Editing a minibinder against a transposase zinc-finger domain-containing protein

This site mixed greasy and aromatic side chains with glutamates and arginines, spread over helices, loops and a strand. The chemical problem was to cover the nonpolar surface without leaving charged groups buried and unpaired. The target was the transposase IS204/IS1001/IS1096/IS1165 zinc-finger domain-containing protein from Candidatus Competibacteraceae, possibly just one domain of it.

Target sequence: MTENEVFEMILGIKEIQVDRVDWQDQSLHIHCSSIFEETLCPHCLKKRQVVNQTYERSFRDLPIAGKEVYVHLNQRQFYCPDCDRYFNESFSFVDPKRTMTRRYERYVYECCKASTIQKISAQEVNAH

Starting 84-residue minibinder: MEEIDEEIKELFKKVVEFMQDKDEFAVEDLLAKLFKVFMKFKKLIKKASNNGGIDDEEMKKIIEELEEVKEEFRKLEEEAEEKQ

Here is the predicted structure of the unmutated complex.
């Protein structure tokens, strides 16, 4: 089992493969690519493969072994000739235009909620 | 060797599926522990390939750590079933 295969399992994202993992002192950079040449048009549900343009995306994900984790991939924009529309491929792991994975957003939200509760509790103790 | 590699792979799949379906935050620490076990195992295999032998004590410790991760995961699974 290769390092790339382990990170594919940890990410748990079926539509991507891991191409390279860069280990840095405080961060881990996982470079990915889409494994499917085609995607479904969200309007007509037909397979499309004509790529109009690509967008470099970087997404913050859950930390591993104390390192900040970044997932890097190109998001593709496709053209649907039947609908005469452009659409961006969607990913199962992130909401549109976000820079954090859904699971990392939940992690940050829970950390912030816990920290706020801790601050309130400390203030109540000190009010004696 | 191949059996341990497959066991780690299968455990990763199960833990990630559980995280996605049930409770992602309860398994974050478990994933970190499993990743550390994997890295120790890969380092051991690389050393064995270079030096022509497996360190039996290091392998034993890796297996023990893997079994600890499996037990922690089993406990999390049981807790999730009790809530249903």
């Amino acid at each position: 089992m290769t390092e790339n295969e382990v990170f594919e399992m940890i990410l748990g994202i079926k539509e991507i493969q891991v191409d390279r993992v860069d280990w840095q002192d405080q961060s881990l950079h996982i470079h990915c690519s889409s494994i499917f040449e085609e995607t479904l048009c969200p309007h007509c549900l037909k397979k499309r493969q004509v790529v109009n343009q690509t967008y470099e995306r970087s997404f913050r994900d859950l930390p591993i072994a104390g390192k900040e984790v970044y997932v890097h991939l190109n998001q593709r924009q496709f053209y649907c000739p039947d609908c005469d529309r452009y659409f961006n491929e969607s990913f199962s792991f992130v909401d549109p235009k976000r820079t954090m994975t859904r699971r990392y957003e939940r992690y940050v939200y829970e950390c912030c909620k816990a920290s706020t509760i801790q601050k309130i509790s400390a203030q109540e103790v000190n009010a004696h | 060797m191949e059996e341990i590699d497959e066991e780690i792979k299968e455990l990763f799949k199960k833990v990630v599926e559980f995280m996605q379906d049930k409770d992602e935050f309860a398994v974050e620490d478990l994933l970190a522990k499993l990743f550390k076990v994997f890295m120790k195992f890969k380092k051991l295999i690389k050393k064995a390939s270079n030096n022509g032998g497996i360190d039996d004590e290091e392998m034993k410790k890796i297996i023990e750590e893997l079994e600890e991760v499996k037990e922690e995961f089993r406990k999390l699974e049981e807790e999730a079933e009790e809530k249903q």

All structures and outcomes here were computed, so a prediction of the interface settled each call, with no assay behind it. Each candidate was made from the best design so far, the parent, and compared with it.

1. The first candidate carried K9R, V16P and F35Y, and predicted affinity improved. The starting binder could not be placed reliably on the target, but this one could. In binder helix 1, Arg9 lay against target Met1 and Met9, and Pro16 against Gly12. In helix 2, Tyr35 met target Val6, Phe7 and Trp23 and hydrogen-bonded to Glu3. Tyrosine's ring and hydroxyl plausibly suited that mixed patch, though no edit was isolated. All three were kept.

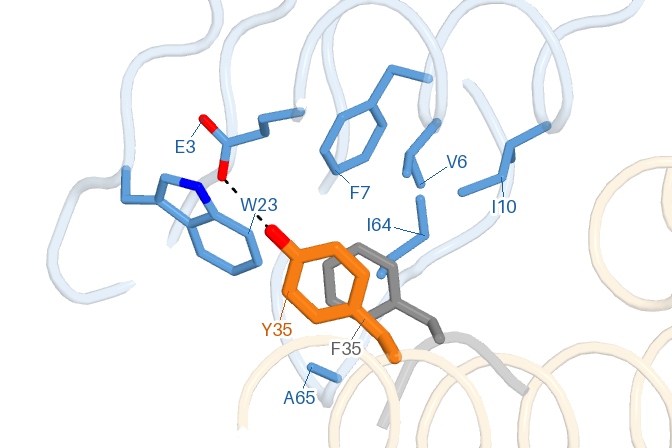
F35Y near target Glu3, Val6, Phe7 and Trp23, with the old side chain gray, the new one orange and target residues blue. Dashes in these pictures mark polar contacts in a single prediction; the discussion ignores those that don't recur across predictions.

2. The E28M candidate was predicted to bind better. In binder helix 2, Glu28 had touched only target Pro63, whereas Met28 also reached Leu62 and Tyr107. Replacing a charge with a flexible nonpolar chain probably suited this hydrophobic patch. Binder Met19 lost contact with target Arg103, but this became the parent.

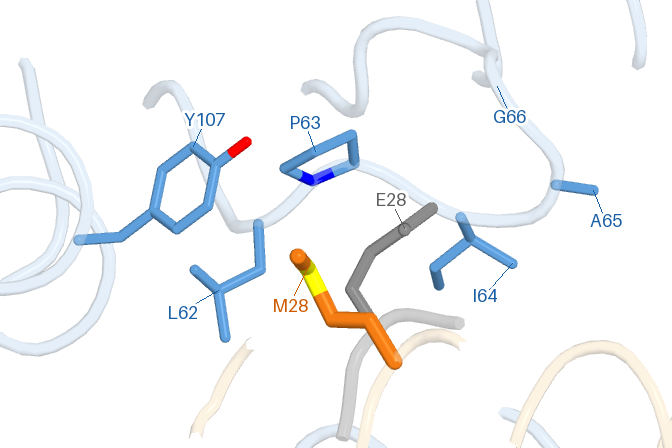
E28M beside target Leu62, Pro63 and Tyr107.

3. What K13W did, basically, was sharply reduce predicted binding. Lys13 in binder helix 1 had rested on target Met9, and with tryptophan no reliable complex emerged. The rigid ring may have been too bulky there. The parent stayed.

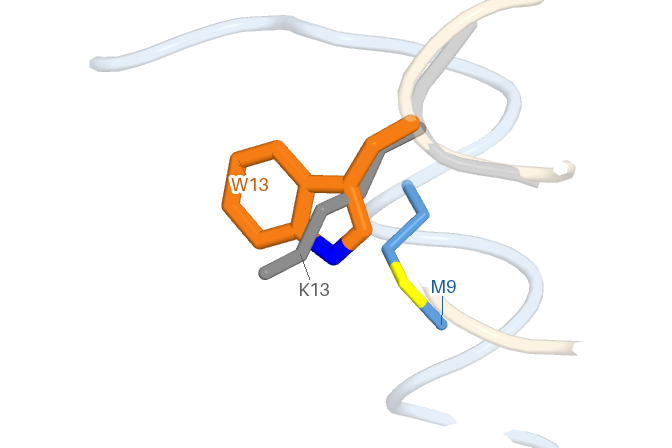
K13W laid onto the parent's pose, beside target Met9.

4. With F38V, modelled engagement of the target waned greatly. Phe38 in binder helix 2 had covered target Met1 and Val6, while the valine candidate had no dependable placement. Valine was probably too short to fill that space, and it also favors helices less. Phe38 was retained.

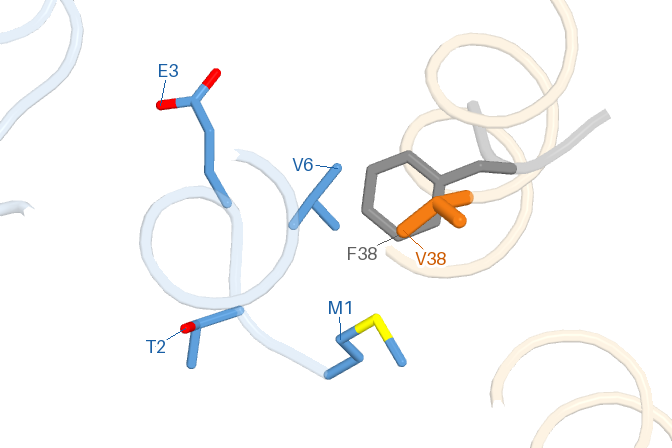
F38V near target Met1, Glu3 and Val6.

5. F12M was evaluated next, and the computed call was strongly unfavorable. Phe12 in binder helix 1 had sat among target Met1, Val6, Met9 and Ile10. Methionine left the binding arrangement uncertain and was dropped, suggesting that hydrophobicity without the ring's shape was insufficient.

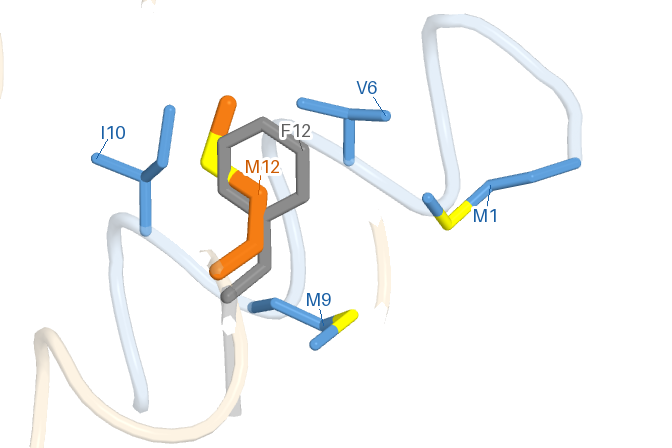
F12M among target Met1, Val6, Met9 and Ile10.

6. F25Y and M28I went in together, and predicted affinity worsened greatly. Binder residue 25 still met target Tyr107 and Cys111, residue 28 still met Leu62, Pro63 and Tyr107, and binder Met19 regained target Arg103. The contacts did not explain the loss, and neither edit was kept.

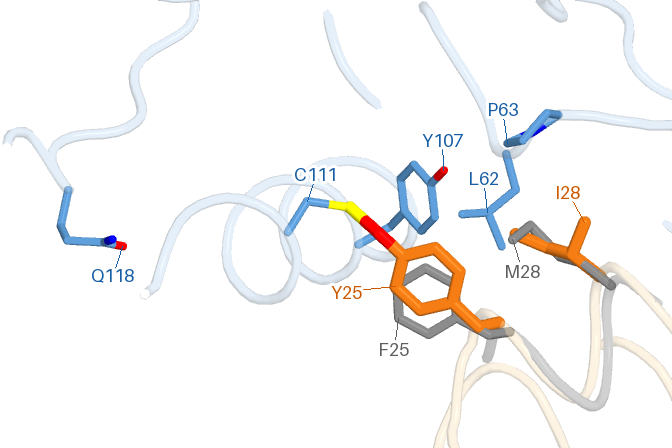
F25Y and M28I with target Leu62, Pro63, Tyr107 and Cys111.

7. The candidate with E24R and K42E, both in helix 2, was predicted to bind worse. Binder Glu24 had formed a salt bridge with target Arg106. Arg24 paired with target Glu110 and touched Tyr107, but brought positive charge close to Arg106, which lost its backbone hydrogen bond with binder Met19. Binder residue 42 merely went from grazing target Glu3 to grazing Met1. Repulsion was a plausible but unisolated cause, and the parent stood.

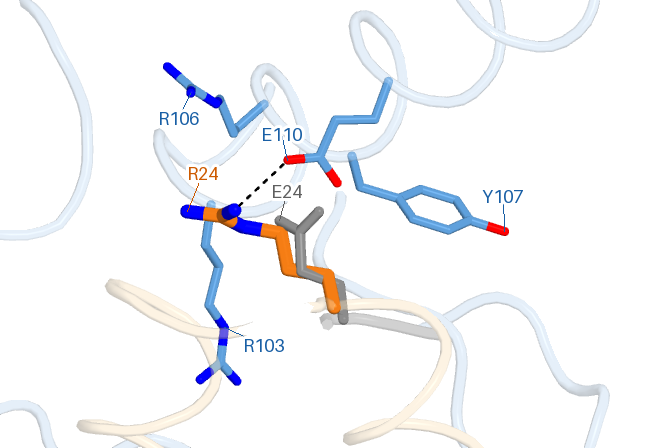
E24R near target Arg106, Tyr107 and Glu110.

8. The net effect of M19R, L31M and Y35L was to reduce predicted binding. Binder Met19 had touched target Leu62 and made a backbone hydrogen bond to Arg106. Arg19 instead bonded to the backbone of target Ile10 and sat near the like-charged Arg103. Binder Met31 kept target Ile10 but lost Ile64, while Leu35 kept only Phe7, giving up Glu3, Val6 and Trp23. Binder Lys13, Gln20 and Glu24 also lost contacts. Blame could not be divided, and none of the edits was kept.

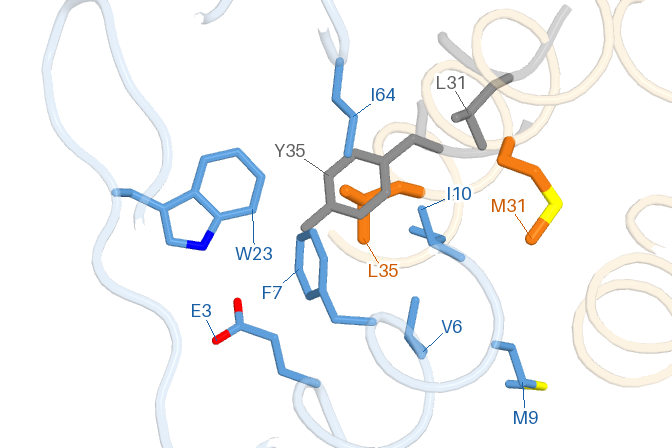
Y35L and L31M with target Glu3, Phe7, Ile10, Trp23 and Ile64.

9. With M19L, modelled engagement intensified. Leu19 in binder helix 1 kept the contact with target Leu62 and added Arg103, although the backbone hydrogen bond to Arg106 was absent from this model. Leucine may have fitted against the nonpolar stem of Arg103 without the repulsion an arginine would bring. The edit was carried forward.

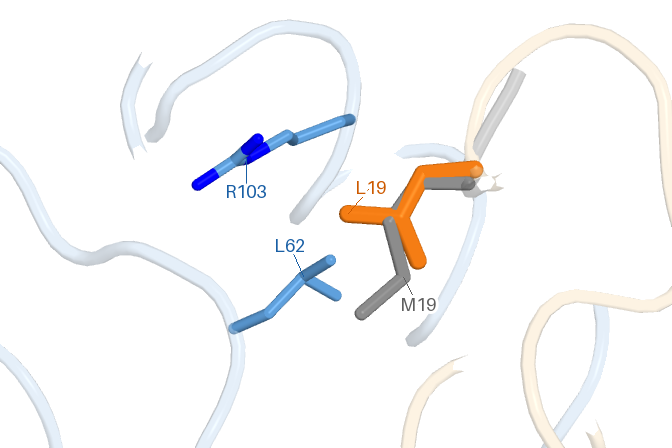
M19L beside target Leu62 and Arg103.

10. E24K, L31W and F38V were evaluated together, and the prediction was strongly unfavorable. In the parent, Glu24 had engaged target Arg106 and Tyr107, Leu31 had touched Ile10, and Phe38 had covered Met1 and Val6. The candidate gave no trustworthy complex and was dropped. Since F38V alone had done the same, this said little about the other two edits.

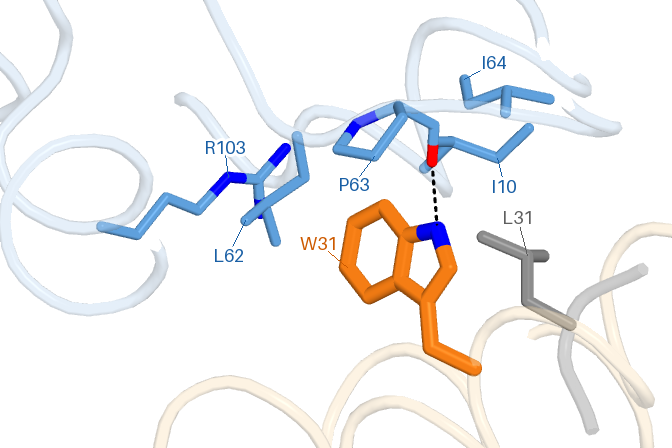
L31W near target Ile10, Leu62 and Ile64.

11. Next came F12Y, F25V and Y35I, and expected affinity fell steeply. Binder Tyr12 kept phenylalanine's partners, but Val25 held only target Tyr107, losing Glu110 and Cys111. Binder Ile35 just brushed target Ile64, abandoning Glu3, Val6, Phe7 and Trp23. Contacts also shifted at binder positions 24, 28 and 31. Removing two rings was a likely cause, though the added hydroxyl could not be cleared. The parent remained.

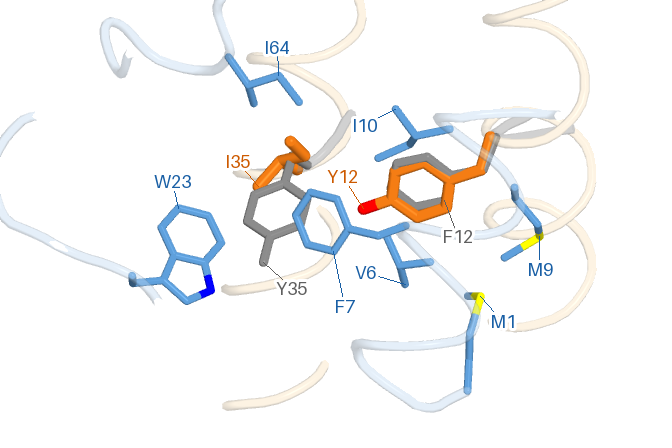
F12Y and Y35I with target Val6, Phe7, Met9, Trp23 and Ile64.

12. The I8V and F38I candidate was predicted to bind far worse. Binder Ile8 and Phe38 had both leaned on target Met1, with Phe38 also reaching Val6. Shrinking both left no credible placement, and neither edit was kept. This echoed F38V, although I8V may have contributed.

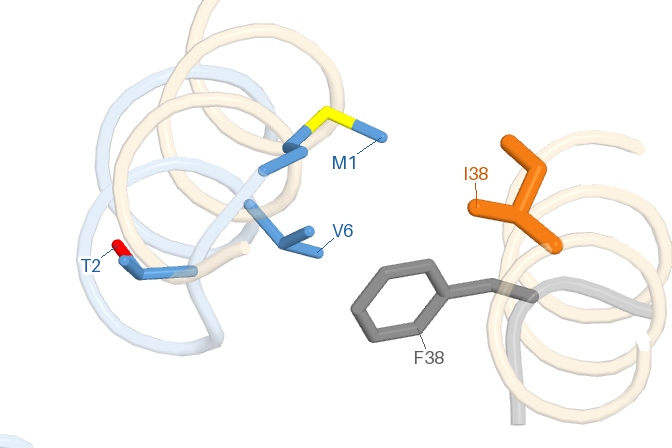
F38I laid onto the parent's pose, near target Met1, Thr2 and Val6.

13. What K42Y did was reduce modelled binding. Binder Lys42 had only skimmed target Glu3, whereas Tyr42 lay against Met1 and hydrogen-bonded to its backbone. Elsewhere, binder Phe25 lost target Glu110. The local gains did not explain the outcome, and lysine stayed.

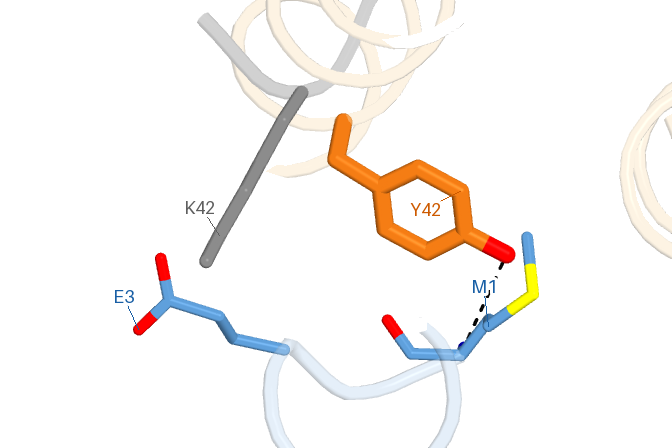
K42Y near target Met1 and Glu3.

14. With R9E, predicted engagement waned. Either binder side chain touched target Met1 and Met9, but only Arg9 formed a salt bridge with Glu5. Losing that charge pairing was the likeliest explanation, and arginine was retained.

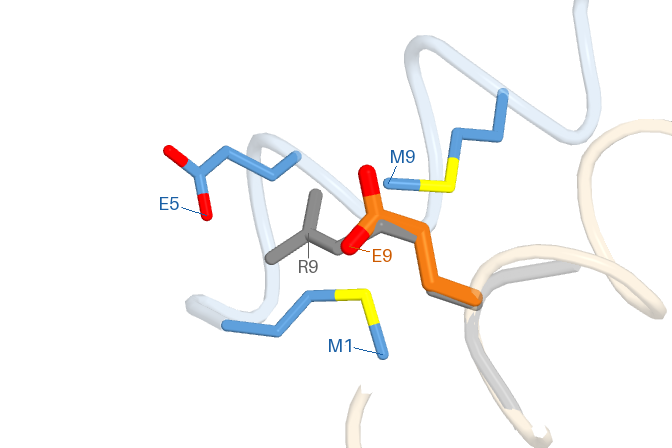
R9E beside target Met1, Glu5 and Met9.

15. For R9H, V15M and E24S, the computed call was strongly unfavorable. Binder His9 kept target Met1 and Met9 but lost the Glu5 bridge. Binder Ser24 gave up the Arg106 bridge and a hydrogen bond to the Tyr107 backbone, only grazing target Leu62 and Tyr107. Binder residue 15 had no consistent partner before or after. Binder Ile8, Lys13 and Pro16 lost contacts while Met28, Ala32 and Tyr35 gained some, suggesting a shifted fit. The edits were discarded.

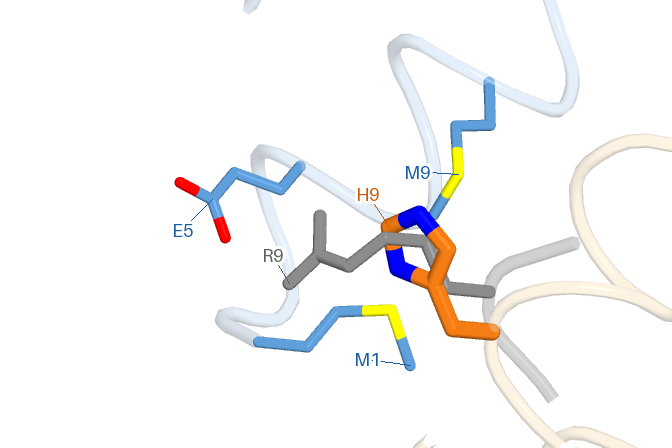
R9H beside target Met1, Glu5 and Met9.

16. E24M and E82A went in together, and predicted affinity improved. Binder Met24 gave up glutamate's salt bridge and hydrogen bond but stayed against target Arg106 and Tyr107 and added Leu62 and Glu110. Residue 82, in a binder loop, had no lasting target contact in either form. Broader nonpolar coverage by Met24 was the likelier explanation, though it was not tested alone. Both edits were kept.

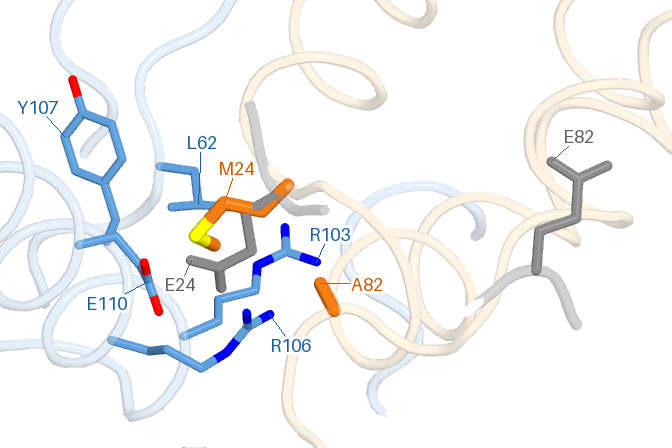
E24M and E82A, with target Leu62, Arg106, Tyr107 and Glu110.

17. The F12I and L19M candidate was predicted to bind far worse. Binder Ile12 kept target Val6, Met9 and Ile10 but no longer reached Met1. Binder Met19 kept target Leu62 while losing Arg103 and the backbone hydrogen bond to Arg106, which had returned in the parent. Earlier single edits at these positions suggested that both changes could have hurt, and neither was kept.

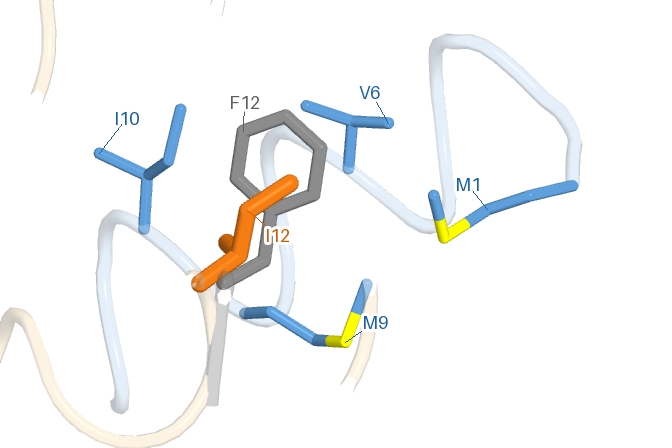
F12I among target Met1, Val6, Met9 and Ile10.

The best design was candidate 16, predicted to bind far better than the start and modelled with a confident interface. It carried K9R, V16P, M19L, E24M, E28M, F35Y and E82A.

Final sequence: MEEIDEEIRELFKKVPEFLQDKDMFAVMDLLAKLYKVFMKFKKLIKKASNNGGIDDEEMKKIIEELEEVKEEFRKLEEEAEAKQ

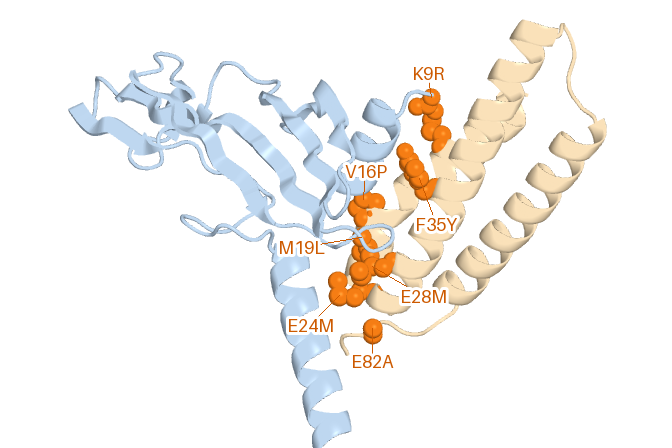
The final complex, with the target pale blue, the binder pale orange and side chains that differ from the start as orange spheres.

The predictions favored a largely hydrophobic face across two binder helices. Against the target's N-terminal stretch, they favored aromatic rings: Phe12 over Met1, Val6, Met9 and Ile10, Phe38 over Met1 and Val6, and Tyr35 over Val6, Phe7 and Trp23 with a hydrogen bond to Glu3. Binder Ile8, Lys13, Pro16 and Leu31 filled in around them. Arginine was preferred to glutamate at binder position 9, although its salt bridge was absent from the final model.

Around target Leu62, Pro63 and the helix bearing Tyr107, the predictions favored nonpolar binder residues: Leu19, Met24, Phe25 and Met28. They argued against replacing the rings with aliphatic chains, against tryptophan at 13 or tyrosine at 42 and, more tentatively because those edits came in groups, against positive charge at 19 or 24 beside target Arg103 and Arg106.